Target, the putative HTH-type transcriptional regulator YdeP: MHKGDYQCQEPSCPTEVTVDVIGGKWKALILTFLLPGPRRFGEISRFLPHASKRMLTLQLRELEEDGVIHREIYKEVPPKVEYSLTPFGETLKPILLLMADWGEKYVGKKLKQLKQVESRTF

Starting binder, a nanobody numbered sequentially along its chain: QWQLVESGGGLVQAGGSLRLSCTASGFTISTFFNGWYRQTAGNEREWVAFIFTDGDTIYADSVKGRFTISRDNAKNTVYLQMNSLKPEDTAVYYCAAAGEDNADGVHWGQGTPVTVSS

This is the structural model for those sequences.
Amino acid sequence: MHKGDYQCQEPSCPTEVTVDVIGGKWKALILTFLLPGPRRFGEISRFLPHASKRMLTLQLRELEEDGVIHREIYKEVPPKVEYSLTPFGETLKPILLLMADWGEKYVGKKLKQLKQVESRTF
Amino acid sequence: QWQLVESGGGLVQAGGSLRLSCTASGFTISTFFNGWYRQTAGNEREWVAFIFTDGDTIYADSVKGRFTISRDNAKNTVYLQMNSLKPEDTAVYYCAAAGEDNADGVHWGQGTPVTVSS
Repeated sequence: MHKGDYQCQEPSCPTEVTVDVIGGKWKALILTFLLPGPRRFGEISRFLPHASKRMLTLQLRELEEDGVIHREIYKEVPPKVEYSLTPFGETLKPILLLMADWGEKYVGKKLKQLKQVESRTF
Repeated sequence: QWQLVESGGGLVQAGGSLRLSCTASGFTISTFFNGWYRQTAGNEREWVAFIFTDGDTIYADSVKGRFTISRDNAKNTVYLQMNSLKPEDTAVYYCAAAGEDNADGVHWGQGTPVTVSS
């Protein structure tokens, strides 16, 4: 495969596929929160207080359907439900870390721009 | 706005049978984990039987082989078939629905009393 052969013109663009799986406001954040290990729904909800519980349920369902998270029901009383990354979902870790790194650099750039504007004000 | 309503309790002789019903209104019972608990005076509620969203069931040791939990999704109802009743089964029986929303949250019905006479 030549470097020039990889383009977003194939049956589907691989970058678009990744965005379809982890894109939107909440999915990448949920996945990041799962990197250290399994989490219960209440923990995820407290981590993302601006997402409604209905929205989080939908996001988690879609991530499970896409095979990147696992929903484990412990058949005990009372029931215990945990969400975790699948082995395939764990392969997203480098991507999620790079997204965070780029976001930090972007915020740093914007802060420098704001400081420059303030220092020019007379 | 949403409720669980138990029925079917009453007085029965030892060795007899009762069928408890728990009907949900305002929500779909099959999207929750459903269970039955019971409580005697002065004691904490104890679980009796549970049915999971995939249909698997578990039972307390004290009722295994005598009680059967089931669900009728069309009627939005969970049942507890209680056979070979013993005086120690005397209690108020509560229907429960547990969701993921607060991991440990349980919604309760009002309770239906069961008395098993010797």

On the target, Ile73, Val77, Pro79 and Val81 form a hydrophobic patch, covered by binder Phe33 in CDR1, Trp47 in the framework, and Phe50, Phe52 and Ile58 in CDR2. Binder Asp54 and Asp56 pair with target Lys75. In CDR3, Glu100 meets target Arg71, Val81 and Tyr83, while Asp101 reaches Lys53 on a target helix.

The structures here are computed rather than measured, so every effect on binding is a prediction. Each design makes one swap in the template, the best binder so far.

## Phe52 to His

For the Phe52 to His variant, the predicted strength of binding shrinks. Phe52 lies against target Ile73, Lys75 and Pro79. The smaller, more polar histidine may suit that surface poorly, but the design has no reliable pose to confirm this.

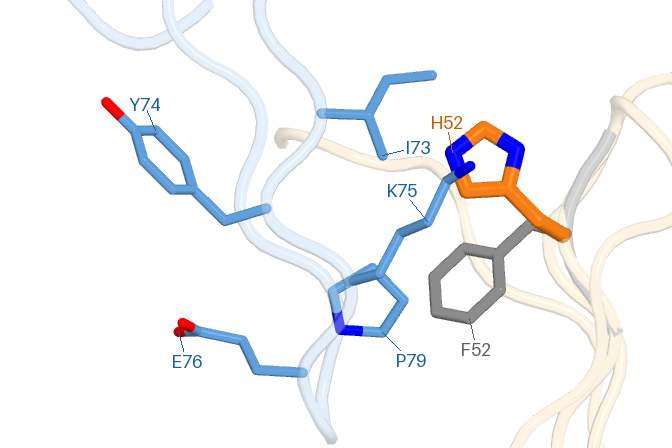
Phe52 to His, overlaid on the template's pose, with the old side chain gray, the new one orange, and target residues including Ile73, Lys75 and Pro79 blue. Only one of the repeated predictions is pictured each time, with dashes for its possible hydrogen bonds; only those that persist from model to model count as bonds in the text.

## Glu100 to Gln

The modelled interface after Glu100 to Gln is plausibly more stable. The salt bridge to target Arg71 gives way to side-chain and backbone hydrogen bonds, and this position leaves target Val81 and Tyr83. Binder Asp101 gains contacts with target Thr57, Arg61 and Tyr83, so the benefit may come from a reseated CDR3. This design becomes the template.

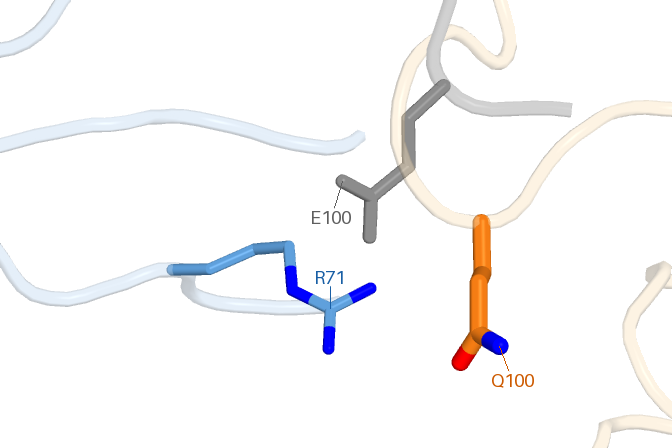
Glu100 to Gln beside target Arg71, with the old binder overlaid on the new pose.

## Asp54 to Gln

With Asp54 to Gln, binding drops sharply, per the model. A neutral amide cannot reproduce the aspartate's salt bridge to target Lys75. That loss probably contributes, though the design cannot be placed with confidence.

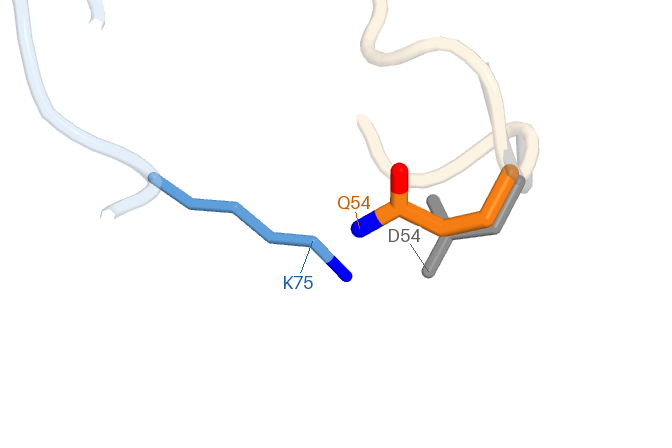
Asp54 to Gln near target Lys75, overlaid on the template's pose.

## Asp101 to Trp

The Asp101 to Trp design is predicted to bind more strongly than the template. It gives up salt bridges to target Arg61 and Arg71, but the indole rests against both, along with Thr57, Leu60, Glu64 and Tyr83. The backbone hydrogen bond to Tyr83 survives. Broad packing between helix and strands appears to outweigh the charge pairs, and Trp101 joins Gln100 in the template.

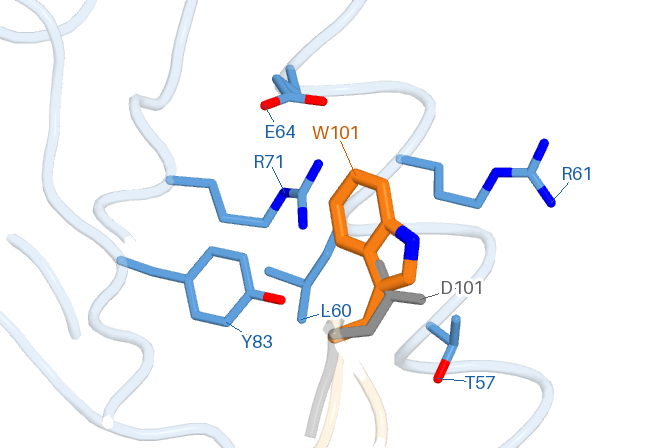
Asp101 to Trp among target Thr57, Leu60, Arg61, Glu64, Arg71 and Tyr83.

## Asn102 to Tyr

When it comes to Asn102 to Tyr, predicted binding gets much worse. This CDR3 asparagine sits against target Phe41. A tyrosine ring may be too bulky there, but without a dependable pose that remains a guess.

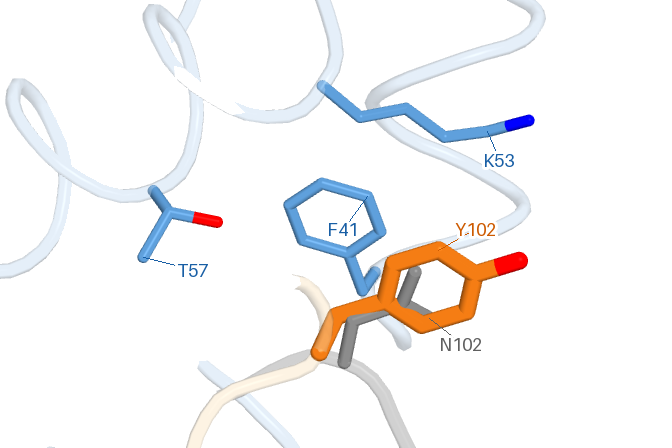
Asn102 to Tyr near target Phe41, Lys53 and Thr57.

## Gly105 to Glu

For the Gly105 to Glu variant, computed binding strength grows. Neither residue makes lasting contact with the target from this CDR3 position. Binder Ala103 loses its packing against target Val81, and binder Asp104 its hydrogen bond to the backbone of target Gly42, so the contacts do not explain the gain. Glu105 is carried forward in the template.

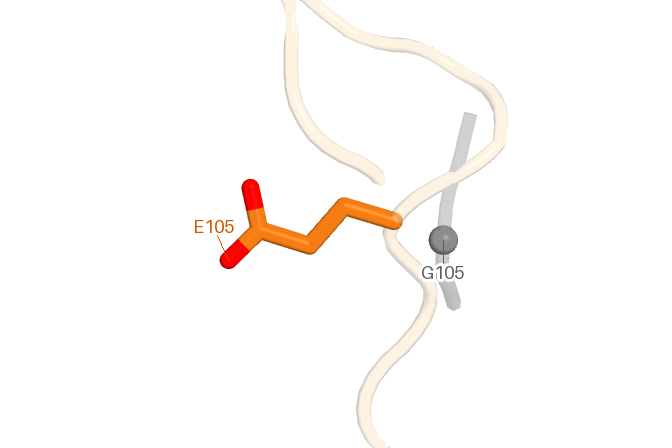
Gly105 to Glu, with the old binder overlaid on the new pose and no target residue close enough to draw.

## Asp54 to Gly

After Asp54 to Gly, the modelled interface is plausibly less stable. The salt bridge to target Lys75 disappears and glycine offers nothing in its place, which again suggests that the acid matters.

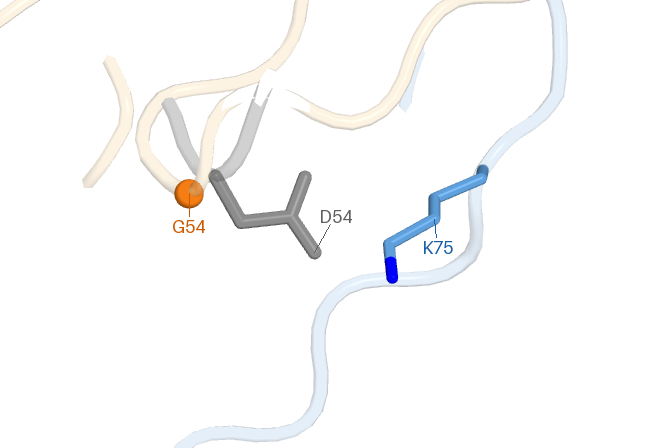
Asp54 to Gly beside target Lys75.

## Trp101 to Ser

With Trp101 to Ser, binding falls steeply in the model. Serine keeps the backbone hydrogen bond to target Tyr83 and forms a hydrogen bond to Arg61, while binder Ala103 settles against target Pro79 and Val81. These gains apparently cannot replace the indole's packing.

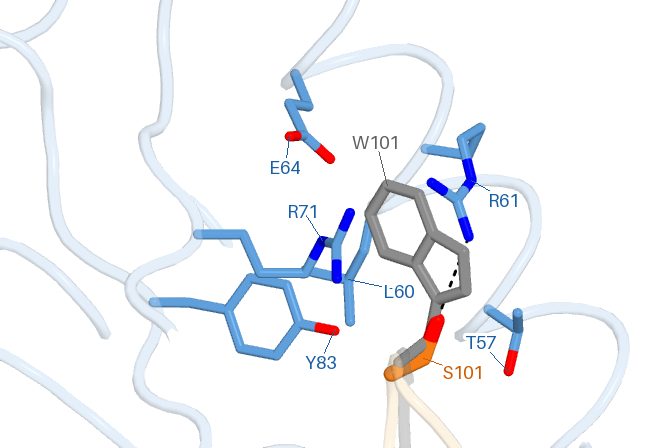
Trp101 to Ser among target Thr57, Leu60, Arg61, Glu64, Arg71 and Tyr83.

## Trp101 to Glu

The Trp101 to Glu design is expected to bind far more weakly than the template. Glutamate touches target Thr57, forms a salt bridge with Arg61 and keeps the backbone bond to Tyr83, but no longer covers Leu60, Glu64 or Arg71. Despite its arginines, this site seems to reward coverage over complementary charge.

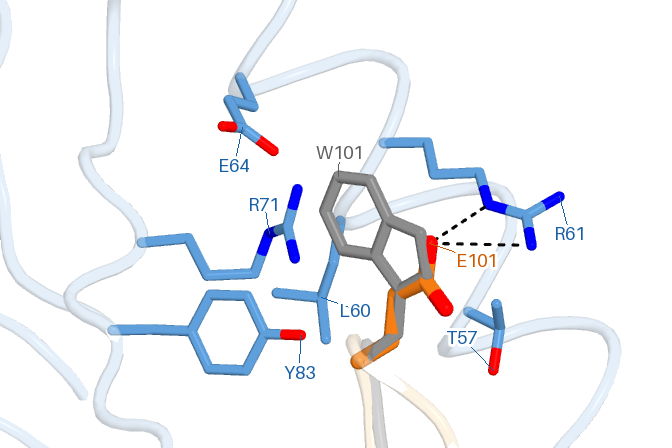
Trp101 to Glu among target Thr57, Leu60, Arg61, Glu64, Arg71 and Tyr83.

## Phe52 to Ile

As for Phe52 to Ile, predicted binding gets far worse. Isoleucine still meets target Ile73 and Pro79 but misses Lys75. Binder Asp54 also loses its salt bridge to that lysine, and Gln100 a hydrogen bond to target Arg71. Hydrophobicity alone looks insufficient, and the flat ring may help position Lys75.

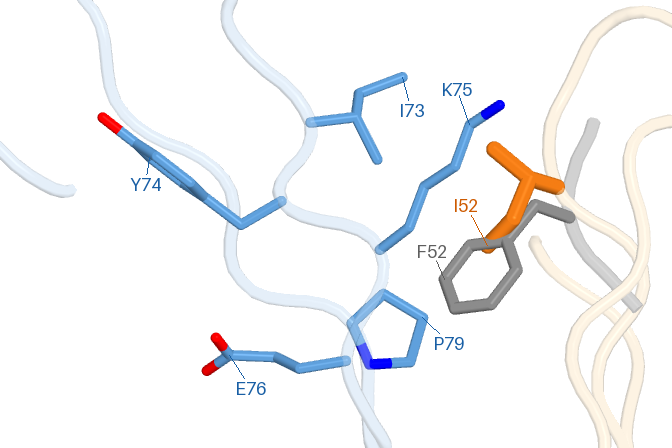
Phe52 to Ile against target Ile73, Lys75 and Pro79.

## Ala103 to Met

For the Ala103 to Met variant, modelled binding strength shrinks greatly. This CDR3 alanine only grazes target Pro79 and Val81. Methionine presses against both, but binder Phe50 loses contact with target Val77. The added bulk may lift CDR2 off part of the hydrophobic patch.

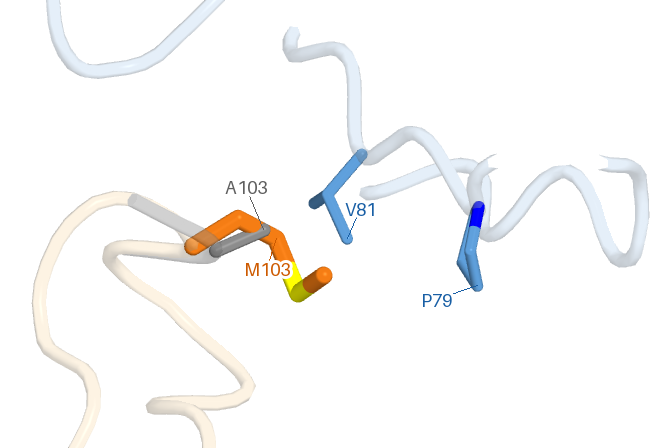
Ala103 to Met beside target Pro79 and Val81.

## Phe50 to Ala

The interface after Phe50 to Ala is predicted to be much less stable. The ring covers target Val77 and Pro79, whereas alanine scarcely reaches Val77, probably leaving a gap over the target's loop.

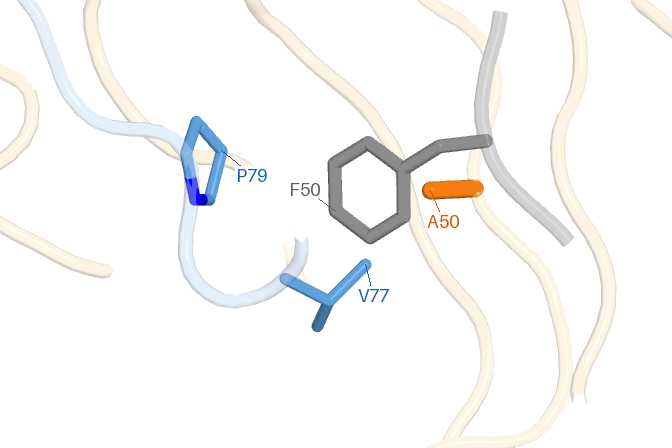
Phe50 to Ala beside target Val77 and Pro79.

## Trp101 to Ile

With Trp101 to Ile, binding drops, per the model. Isoleucine contacts target Phe41, Thr57, Leu60 and Arg71 and keeps the backbone bond to Tyr83, but loses the packing against Arg61, Glu64 and Tyr83. The penalty is milder than with serine or glutamate, consistent with a hydrophobic side chain doing part of the indole's job.

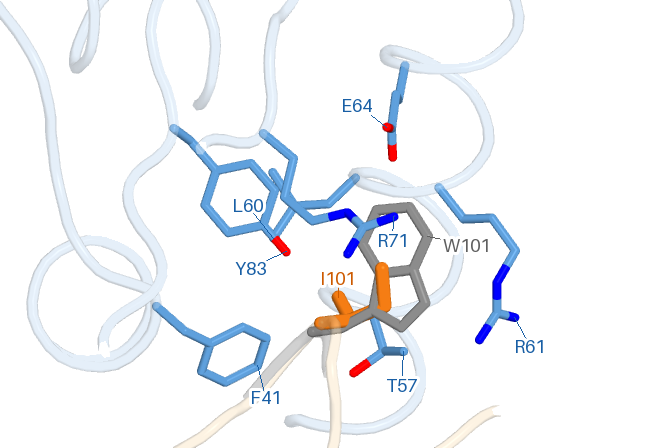
Trp101 to Ile among target Phe41, Thr57, Leu60, Arg61, Glu64, Arg71 and Tyr83.

## Thr53 to Met

The Thr53 to Met design is computed to bind more weakly than the template. This CDR2 threonine just brushes target Ile73, and methionine finds no consistent partner. So small a change in contacts does not explain the loss.

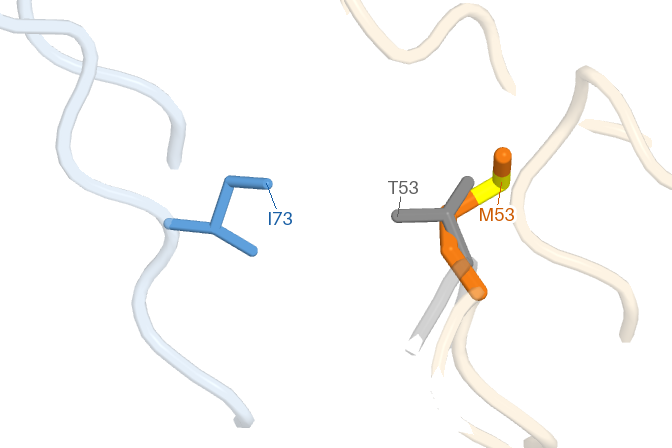
Thr53 to Met near target Ile73.

## Asp104 to Leu

When it comes to Asp104 to Leu, expected binding gets much worse. Aspartate lies at the edge of contact with target Gly42, and leucine makes no stable contact. The contacts cannot account for so large an effect, though a change in CDR3 shape might.

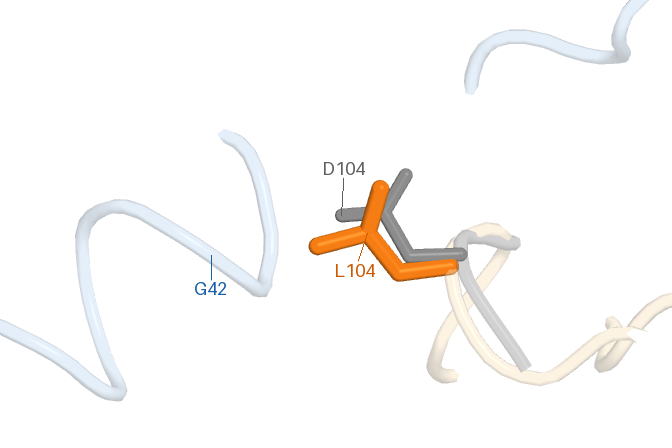
Asp104 to Leu near target Gly42.

## Asp54 to Arg

For the Asp54 to Arg variant, predicted binding strength declines. Arginine cannot pair with target Lys75 and gains no other steady contact. Since neutral glutamine fares worse still, the lost salt bridge is a likelier common cause than charge repulsion.

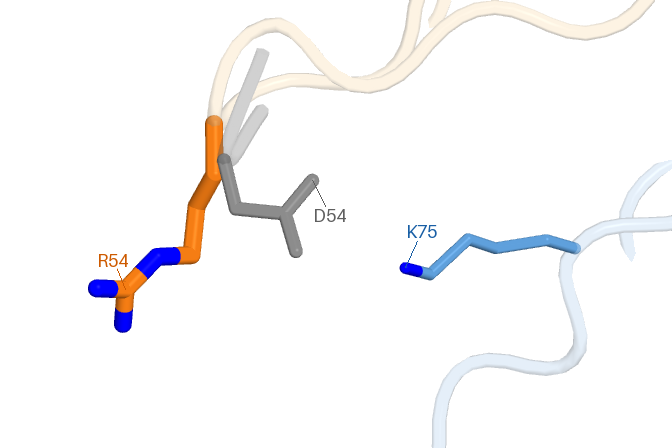
Asp54 to Arg near target Lys75.

## Asn102 to Asp

After Asn102 to Asp, the modelled interface is plausibly as stable as before. The similarly sized aspartate stays against target Phe41 and adds a salt bridge to Lys53, whose benefit may be offset by the cost of desolvating the charges. The template keeps Asn102.

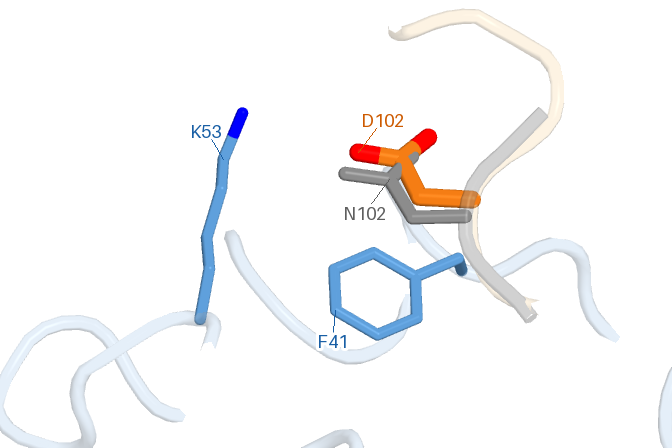
Asn102 to Asp beside target Phe41 and Lys53.

## Phe52 to Trp

With Phe52 to Trp, binding holds about steady, per the model. The indole preserves the contacts with target Ile73, Lys75 and Pro79 and reaches Glu76, which binder Ile58 releases. Either large aromatic ring seems to serve, and the template keeps Phe52.

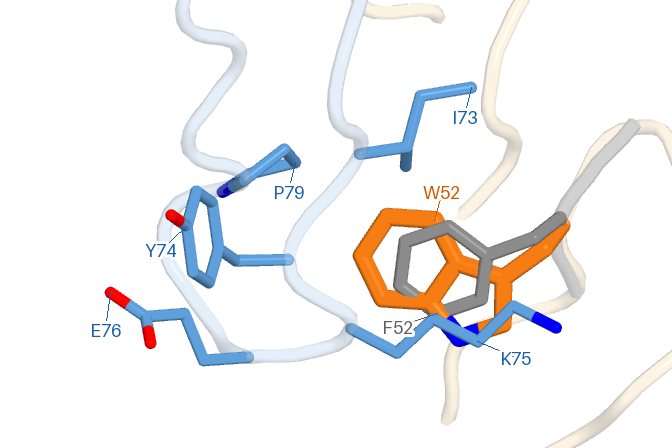
Phe52 to Trp against target Ile73, Lys75, Glu76 and Pro79.

## The resulting design and what the target favors

The best design carries Glu100 to Gln, Asp101 to Trp and Gly105 to Glu: QWQLVESGGGLVQAGGSLRLSCTASGFTISTFFNGWYRQTAGNEREWVAFIFTDGDTIYADSVKGRFTISRDNAKNTVYLQMNSLKPEDTAVYYCAAAGQWNADEVHWGQGTPVTVSS

It is predicted to bind far better than the start, and its interface is modelled with confidence.

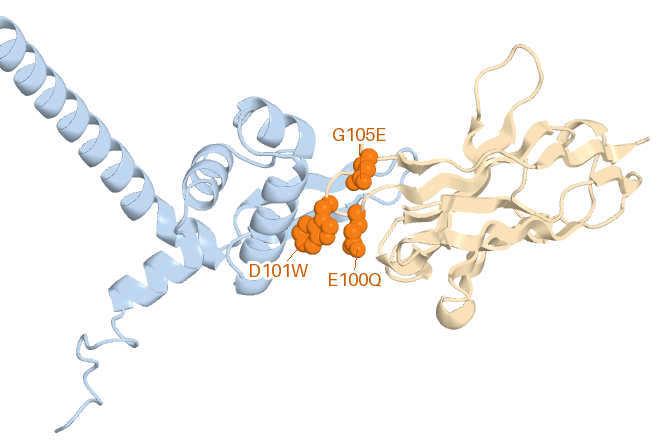
The whole final complex, with the target pale blue, the binder pale orange, and side chains that differ from the start as orange spheres.

The predictions favor aromatic cover for target Ile73, Val77, Pro79 and Val81, with Phe at binder position 50 and Phe or Trp at 52. They also favor Asp54 opposite target Lys75. Binder Phe33, Trp47, Asp56 and Ile58 contribute contacts on this side, though no swap tests them.

In CDR3, they favor Gln100 hydrogen bonding to target Arg71, Trp101 spanning the target's helix and strands, and a compact Asn or Asp at 102 against target Phe41. Binder Thr53, Asp104 and Glu105 are preferred over the alternatives tried, for reasons the contacts leave open.

The predictions argue against smaller side chains at binder positions 50, 52 and 101, against removing the acids at 54 and 104, and against added bulk at 102 or 103. A new contact or salt bridge does not by itself improve predicted binding, so it should be weighed against what the swap costs across the interface.